# Fitting an antibody to a mixed polar and nonpolar surface

This site on a cytoplasmic protein from Lactobacillales mixes charged side chains, asparagine amides and hydrocarbon. A binder must cover it without burying polar groups that lack partners.

Target sequence: MEKVTVKKRQVIQVEGTGKEKNLAFANALNQIHNRVLKEKDDVIVRIEPLDIQIIRAEQETFTERFLFFFLPRTRADYRVLLDVEVEITLIEMEMIPFVEKRVSDPNGLPIPFSKKKRVHKEAN

Starting antibody Fv: VH: QVQLQESGPGLVKPSETLSLTCAVSGYSISDGAIWGWIRQPPGKGLEWIGSIILIAITDYNPSLKSRVTISVDTSKNQFSLKLSSVTAADTAVYYCAGFLVNGDPGWNWGQGTLVTVSS VL: QSVLTQPPSVSAAPGQKVTISCSGSSSNIGDYSVSWYQQLPGTAPKRLIYDDDERPSGIPDRFSGSKSGTSATLGITGLQTGDEADYYCGTWEGFFSTVFGGGTKLEIK

The predicted pose of the binder on its target:
């Protein structure tokens, strides 16, 4: 059997928010594994972020008050929209050369003329 | 109410690899958090070893970077530390910790596990 | 040398108050919120203050925090013998690097 894993690259768009700039980035990056595109049967072995492009970075500012005349505080929420290039190592199920093994019908019915040669997977 | 618990060998021989696992409960490891390892040599202060965001986004202490790997196993709700080529200077209490991005921030600490590097 | 500077120790009598300083730079305390951790002898650190001045549930209000510029301060009033511990400040620097102070030993005399 040859190597069964392949590496592919995607750009995945993710968005995150947080009370600090780095935490907004962390929240966005935490979405990557939910956003990876693959064929239904493919198995993801690894996701490696390669590069990050900032599409949008916003600071949403508001004033927080505990008492109308006491110590108003300026607060911010941060929002980022990122394009993240990732390298994905996966097993492509359609590329796996399953070997057909003809067996008797489990219900006892005979298998008529099952002499087909097994393509690709018969023993060397 | 995130809870963290370290596990692994308490004694490691010089030049071998220190390997620890942190079990996370009360919180999904895939949710918005940063997972880290911090150590404390006997009688000394706290030293951040490294952190992981998501499965593969890591940041390590520059002084340890060449020897450190942090990884996540989402199926077990665990993350781990490997520190290679250890010496007596790596003897410390090792803490795993979580920084909850969408909650009360600050590090939430495990109980700590002493790892001694000795022949 | 630790990136954040704390006094090595402070001391006071029961019932009094203390402050513990934490001095950093624009790239850490100036840009990011400060957390404080209490480490009782033989135990793991525990969150004491987050977001500069917020207390986690279960932390009494005699613990307080503040930040001004590139410095942070932990205040402890009504000192009890159970407050004898090491106290650490911590924050971010850069993307996801974490920096701590060197720690302050509080002695109750």
């Amino acid at each position: 059997m040859e190597k069964v894993t392949v590496k592919k690259r995607q750009v995945i768009q993710v968005e995150g928010t947080g009370k600090e700039k780095n935490l907004a980035f962390a929240n966005a990056l935490n979405q990557i594994h939910n956003r990876v595109l693959k064929e239904k049967d493919d198995v993801i072995v690894r996701i490696e972020p390669l590069d990050i492009q900032i599409i949008r970075a916003e600071q949403e500012t508001f004033t927080e008050r505990f008492l109308f005349f006491f110590l108003p505080r300026t607060r911010a929420d941060y929002r980022v929209l990122l394009d993240v290039e990732v390298e994905i190592t996966l097993i492509e199920m359609e590329m796996i050369p399953f070997v057909e093994k003809r067996v008797s019908d489990p219900n006892g019915l005979p298998i008529p003329f099952s002499k087909k040669k097994r393509v690709h997977k018969e023993a060397n | 109410q995130v809870q963290l618990q370290e596990s692994g060998p308490g004694l490691v021989k010089p030049s071998e690899t220190l390997s620890l696992t942190c079990a996370v409960s009360g919180y999904s490891i895939s949710d918005g958090a940063i997972w880290g390892w911090i150590r404390q040599p006997p009688g000394k202060g706290l030293e951040w070893i490294g952190s992981i965001i998501l499965i593969a986004i890591t940041d390590y202490n520059p002084s340890l970077k060449s020897r450190v790997t942090i990884s996540v196993d989402t199926s077990k709700n665990q993350f781990s530390l490997k520190l290679s080529s250890v010496t007596a200077a790596d003897t410390a209490v090792y803490y795993c910790a979580g920084f909850l991005v969408n909650g009360d921030p600050g590090w939430n600490w495990g109980q700590g596990t002493l790892v001694t590097v000795s022949s | 040398q630790s990136v954040l500077t704390q006094p090595p120790s402070v001391s006071a009598a029961p019932g009094q108050k203390v402050t513990i300083s934490c001095s950093g730079s624009s790239s850490n305390i100036g840009d990011y919120s400060v957390s404080w951790y209490q480490q009782l002898p033989g135990t793991a650190p525990k969150r004491l203050i987050y977001d500069d001045d917020e207390r986690p549930s279960g932390i009494p209000d005699r613990f307080s925090g503040s930040k001004s510029g590139t410095s942070a301060t932990l205040g402890i009033t009504g000192l009890q013998t159970g407050d004898e511990a090491d106290y650490y400040c911590g924050t971010w620097e850069g993307f996801f690097s974490t920096v701590f102070g060197g720690g302050t030993k509080l002695e109750i005399k």

Residues are numbered sequentially along each chain. All structures and binding effects are computed rather than measured, and may be mistaken.

## The light-chain loops and their neighbours

If the starting design carried light-chain S33Y+D51E, would its predicted grip loosen?

Result: No, it is expected to tighten, and this variant becomes the current lead. The start has no reliable binding arrangement. Now light-chain Y33 rests against target K19, E20 and R75, with a backbone hydrogen bond to E20, while light-chain E51 forms a salt bridge with target K19. Both the broad ring and the longer acid may contribute.

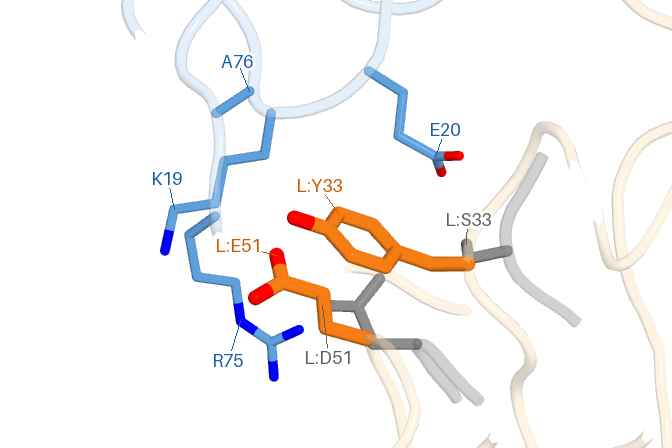
Light-chain S33Y+D51E, with old side chains gray, new ones orange, and target K19, E20, R75 and A76 blue. In every panel, a dashed line is a polar contact in that particular model; the text follows the consensus of the predictions, so the two can differ.

Assume heavy-chain S30A+I55L and light-chain Y33L+D52E are introduced. Is binding predicted to drop?

Result: Yes, it is predicted to drop. The variant cannot be placed reliably. Reshaping heavy-chain I55, which meets target I32 and P49, or removing the light-chain Y33 ring could be responsible.

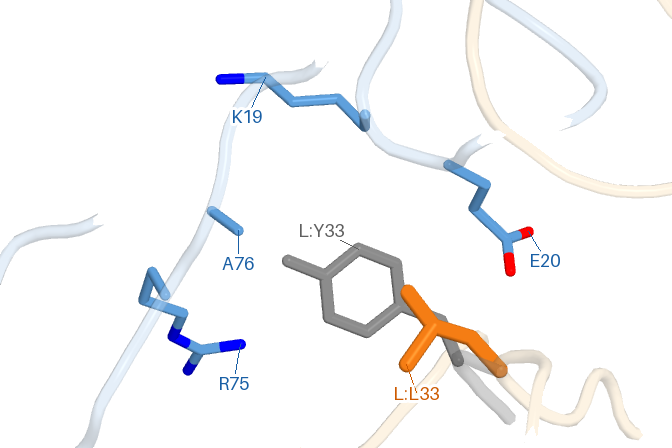
Light-chain Y33L beside target K19, E20 and R75.

How would heavy-chain F99G and light-chain Y33F change the modelled interaction?

Result: They would weaken it. Glycine gives up the heavy-chain ring's contact with target L23, and light-chain F33 keeps target K19 and E20 but misses R75. New contacts with target L23 elsewhere apparently do not compensate.

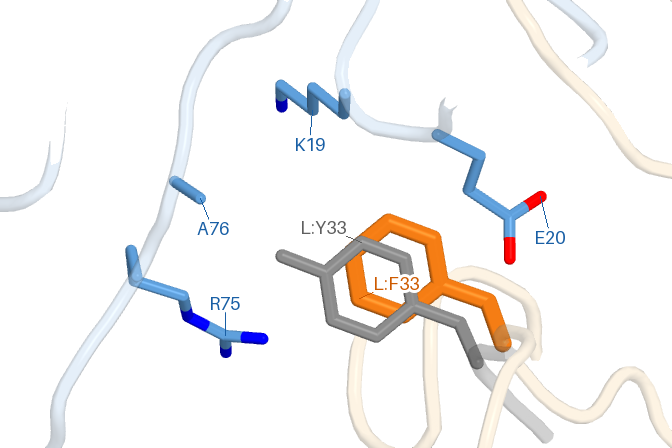
Light-chain Y33F beside target K19, E20 and R75.

## Around the second and third heavy-chain loops

In predicted binding, is heavy-chain A56G+F99Y+P105H with light-chain P56L an improvement or a regression?

Result: An improvement, and all four mutations enter the current lead. Heavy-chain H105 reaches target K19 and L23, where proline makes no lasting contact, and heavy-chain Y99 retains target L23. Neither binder position 56 engages the target. Histidine plausibly contributes, though this step does not isolate it.

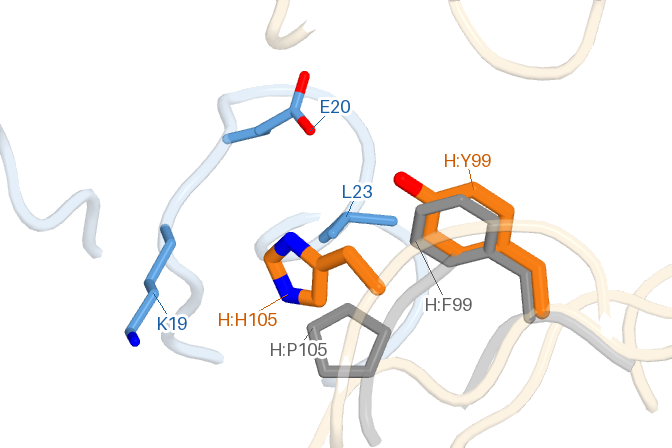
Heavy-chain F99Y+P105H beside target K19, E20 and L23.

Would heavy-chain I53E+N102R be expected to beat the current lead at binding?

Result: No, it would fall far short, with no dependable fit. In the lead, heavy-chain I53 lies against target L29, and heavy-chain N102 hydrogen-bonds to target N27. Charges may be poorly accommodated beside these neutral partners.

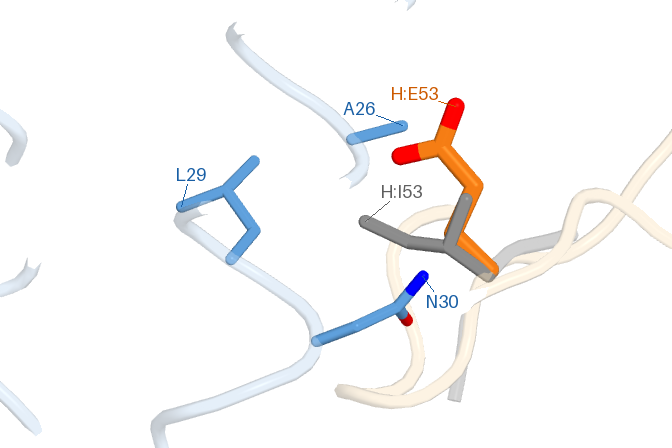
Heavy-chain I53E overlaid on the earlier pose, near target A26, L29 and N30.

If heavy-chain S30Q+I55L+I57R and light-chain Y33N were made, would the predicted grip loosen?

Result: Yes, greatly, and no convincing complex emerges. Arginine puts charge where heavy-chain I57 meets nonpolar target L29 and P49, while asparagine removes the light-chain ring. Either could be costly.

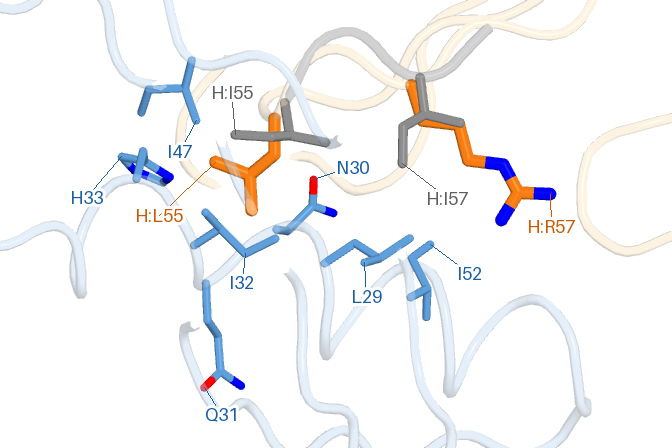
Heavy-chain I55L+I57R overlaid on the earlier pose, near target L29, I32, H33 and I47.

## Around the light-chain aromatic residues

Assume heavy-chain H105Y and light-chain Y33R+W92L+G94T are introduced. Is binding predicted to drop?

Result: Yes, steeply. Light-chain R33 keeps the backbone bond to target E20 but brings positive charge close to target K19 and R75, suggesting repulsion. Heavy-chain Y105 preserves histidine's contacts, while the hydrogen bond from heavy-chain N102 to target N27 disappears.

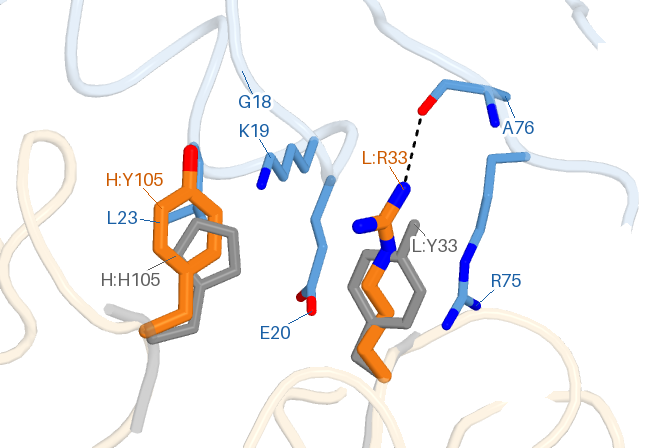
Light-chain Y33R and heavy-chain H105Y beside target K19, E20, L23 and R75.

How would light-chain Y33W+W92L change the modelled interaction?

Result: It would weaken it severely, leaving the placement uncertain. One mutation enlarges the ring beside target K19, and the other removes the ring against target N22. Their effects cannot be separated here.

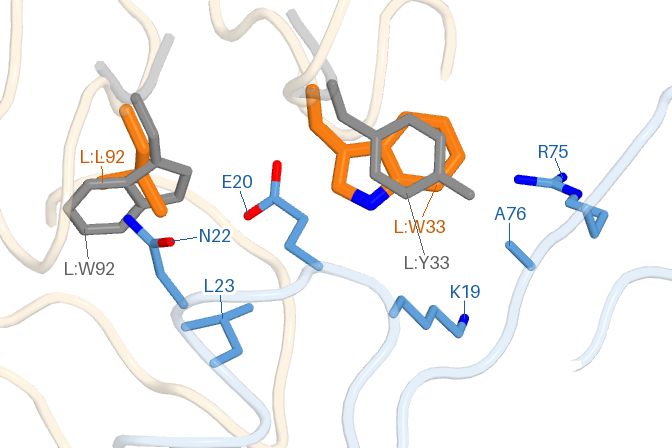
Light-chain Y33W+W92L beside target K19, E20, N22 and R75.

## Loops along the target helix

In predicted binding, is heavy-chain S30T+L54A+I55K+I57T an improvement or a regression?

Result: A large regression, with no trustworthy arrangement. In the lead, heavy-chain L54, I55 and I57 together cover target L29, I32, H33, I47 and P49. Smaller or charged replacements probably suit this mostly nonpolar patch badly.

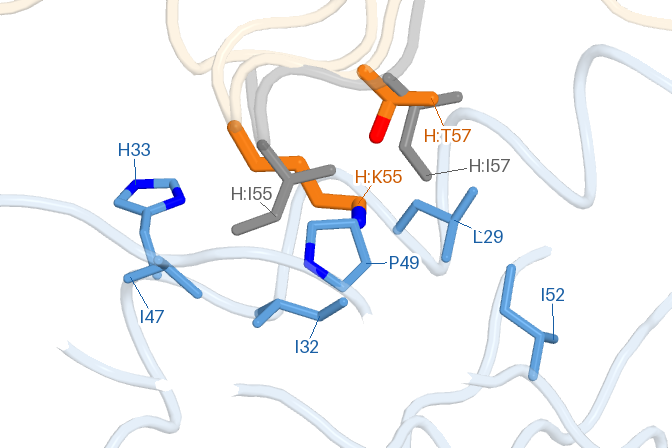
Heavy-chain I55K+I57T overlaid on the earlier pose, near target L29, I32, I47 and P49.

Would heavy-chain G32S+L54H with light-chain Y33W+G94T be expected to outbind the current lead?

Result: Probably not; it would fall short. Heavy-chain S32 hydrogen-bonds to target N27, and heavy-chain H54 to target N30 and H33. However, light-chain W33 misses target R75, and the salt bridge to target K19 breaks. The added polar bonds may not repay those losses.

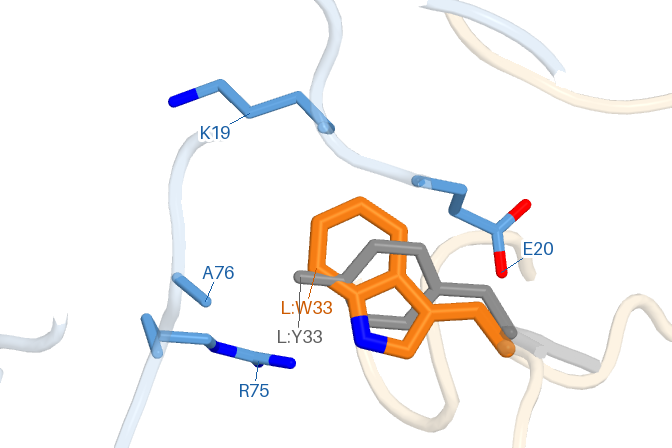
Light-chain Y33W beside target K19, E20 and R75.

If heavy-chain A33Y+I55F and light-chain D52W+G94S were made, would the predicted grip loosen?

Result: Yes, sharply. Heavy-chain F55 adds contact with target H33, but heavy-chain positions 33 and 54 lose their backbone bonds to target N30, and heavy-chain H105 leaves target K19 and L23. The extra bulk may shift how the antibody sits.

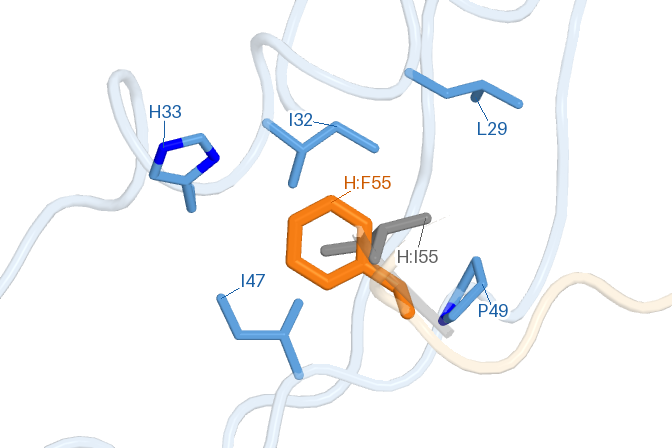
Heavy-chain I55F beside target I32, H33, I47 and P49.

## The charged edge and the nonpolar patch

Assume light-chain Y32R+Y33F+E54I+F95V is introduced. Is binding predicted to drop?

Result: No, it is predicted to stay about level, and the current lead stays. Backbone bonds to target E20 and N22 survive, but the light-chain E54 salt bridge to target R73 goes, as do ring contacts with target N22, F25 and R75. The contacts do not explain this tolerance.

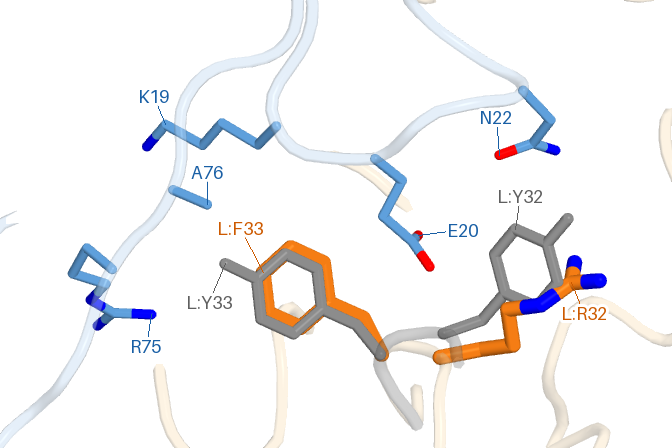
Light-chain Y32R+Y33F beside target K19, E20, N22 and R75.

How would heavy-chain L54F+I57L and light-chain D52M+F96I change the modelled interaction?

Result: They would weaken it. Light-chain M52 gains contact with target R73 and R75, but the heavy chain loses backbone bonds to target N30 and packing against target L29 and I32. Poorer seating on the helix seems to outweigh the gain.

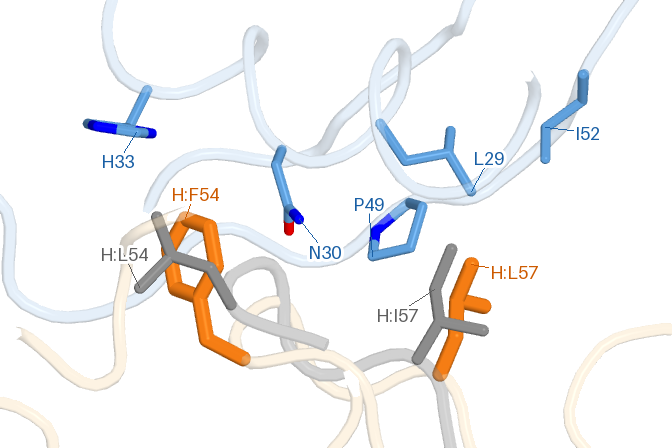
Heavy-chain L54F+I57L beside target L29, N30, H33 and P49.

In predicted binding, is heavy-chain I55T with light-chain Y33A an improvement or a regression?

Result: A regression. Threonine keeps target I32 but loses I47 and P49, while alanine retains only the backbone bond to target E20. Both smaller side chains probably bury too little surface.

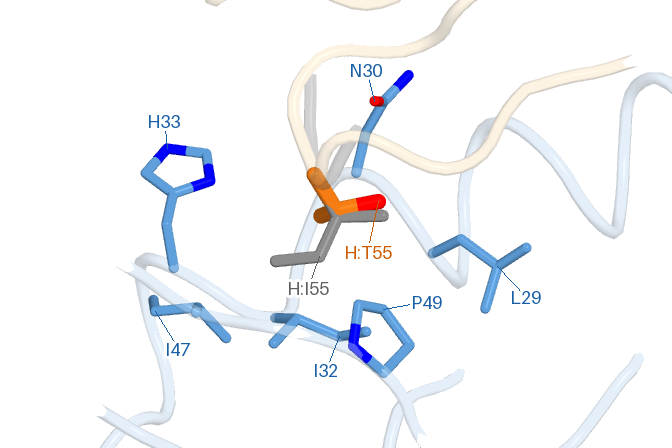
Heavy-chain I55T beside target I32, I47 and P49.

Would light-chain E51D+W92S be expected to beat the current lead at binding?

Result: Probably not; it would fall short. Aspartate, one carbon shorter than glutamate, loses the salt bridge to target K19, suggesting that reach matters alongside charge. Serine trades tryptophan's packing against target N22 for a hydrogen bond, which may also cost something.

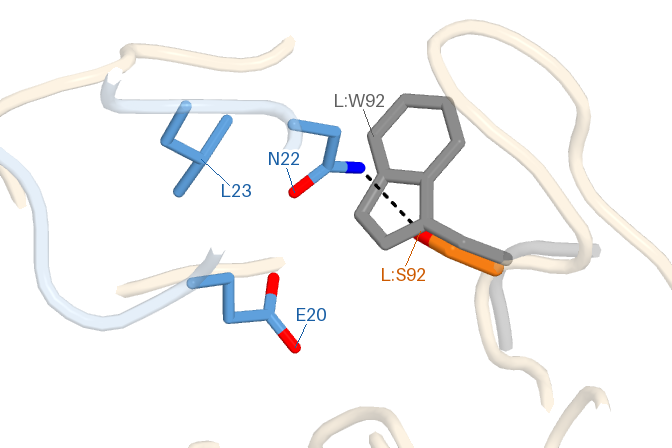
Light-chain W92S beside target E20, N22 and L23.

## The two ends of the target helix

If heavy-chain Y99S and light-chain Y33P were made, would the predicted grip loosen?

Result: Yes, drastically, and the antibody finds no clear placement. The mutations remove rings that cover target L23 and target K19, E20 and R75. Proline also lacks a backbone NH and may distort the loop.

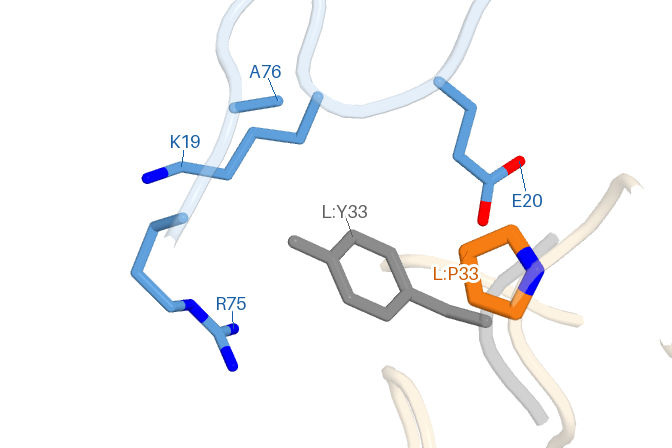
Light-chain Y33P beside target K19, E20 and R75.

Assume heavy-chain S30I+A33D is introduced. Is binding predicted to drop?

Result: No, it is predicted to rise, and this variant becomes the current lead. Where serine only grazes target N30, heavy-chain I30 lies against target H33 and makes a backbone bond to target N34. Heavy-chain D33 keeps alanine's backbone bond to target N30, though heavy-chain N102 loses its bond to target N27. Wider coverage of the helix may explain the gain, but neither mutation is tested alone.

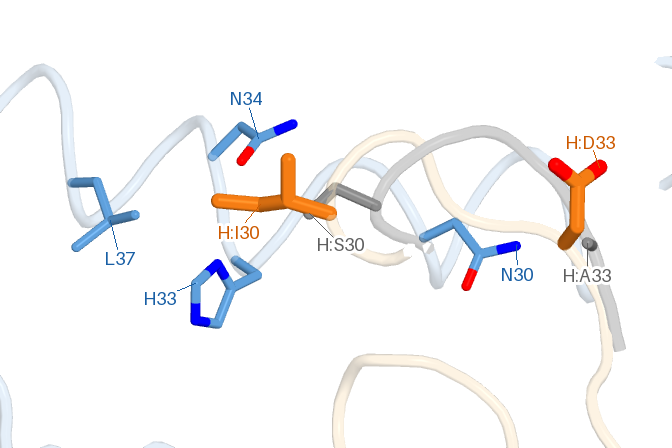
Heavy-chain S30I+A33D beside target N30, H33, N34 and L37.

## The whole interface

The best design combines heavy-chain S30I+A33D+A56G+F99Y+P105H with light-chain S33Y+D51E+P56L. It is predicted to bind far better than the start, with moderate confidence in the modelled interface.

Final sequence: VH: QVQLQESGPGLVKPSETLSLTCAVSGYSIIDGDIWGWIRQPPGKGLEWIGSIILIGITDYNPSLKSRVTISVDTSKNQFSLKLSSVTAADTAVYYCAGYLVNGDHGWNWGQGTLVTVSS VL: QSVLTQPPSVSAAPGQKVTISCSGSSSNIGDYYVSWYQQLPGTAPKRLIYEDDERLSGIPDRFSGSKSGTSATLGITGLQTGDEADYYCGTWEGFFSTVFGGGTKLEIK

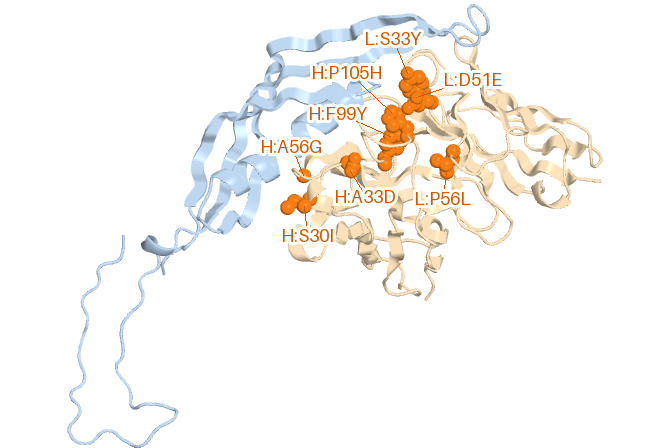
The final complex, with the target pale blue, the binder pale orange and mutated side chains as orange spheres.

Along the helix and the adjoining nonpolar patch, the predictions favor branched hydrocarbon side chains at heavy-chain 30, 53, 54, 55 and 57, with backbone bonds to target N30 preserved. Over target L23, they favor rings at heavy-chain 99 and 105.

At the charged edge, they favor light-chain Y33, with phenylalanine tolerated in one combination, light-chain E51 reaching target K19, and light-chain W92 against target N22. They disfavor charge at heavy-chain 53, 55 or 57, bulky rings crowding target N30, and small or positive residues at light-chain 33. Because every step combines mutations, these preferences remain inferences.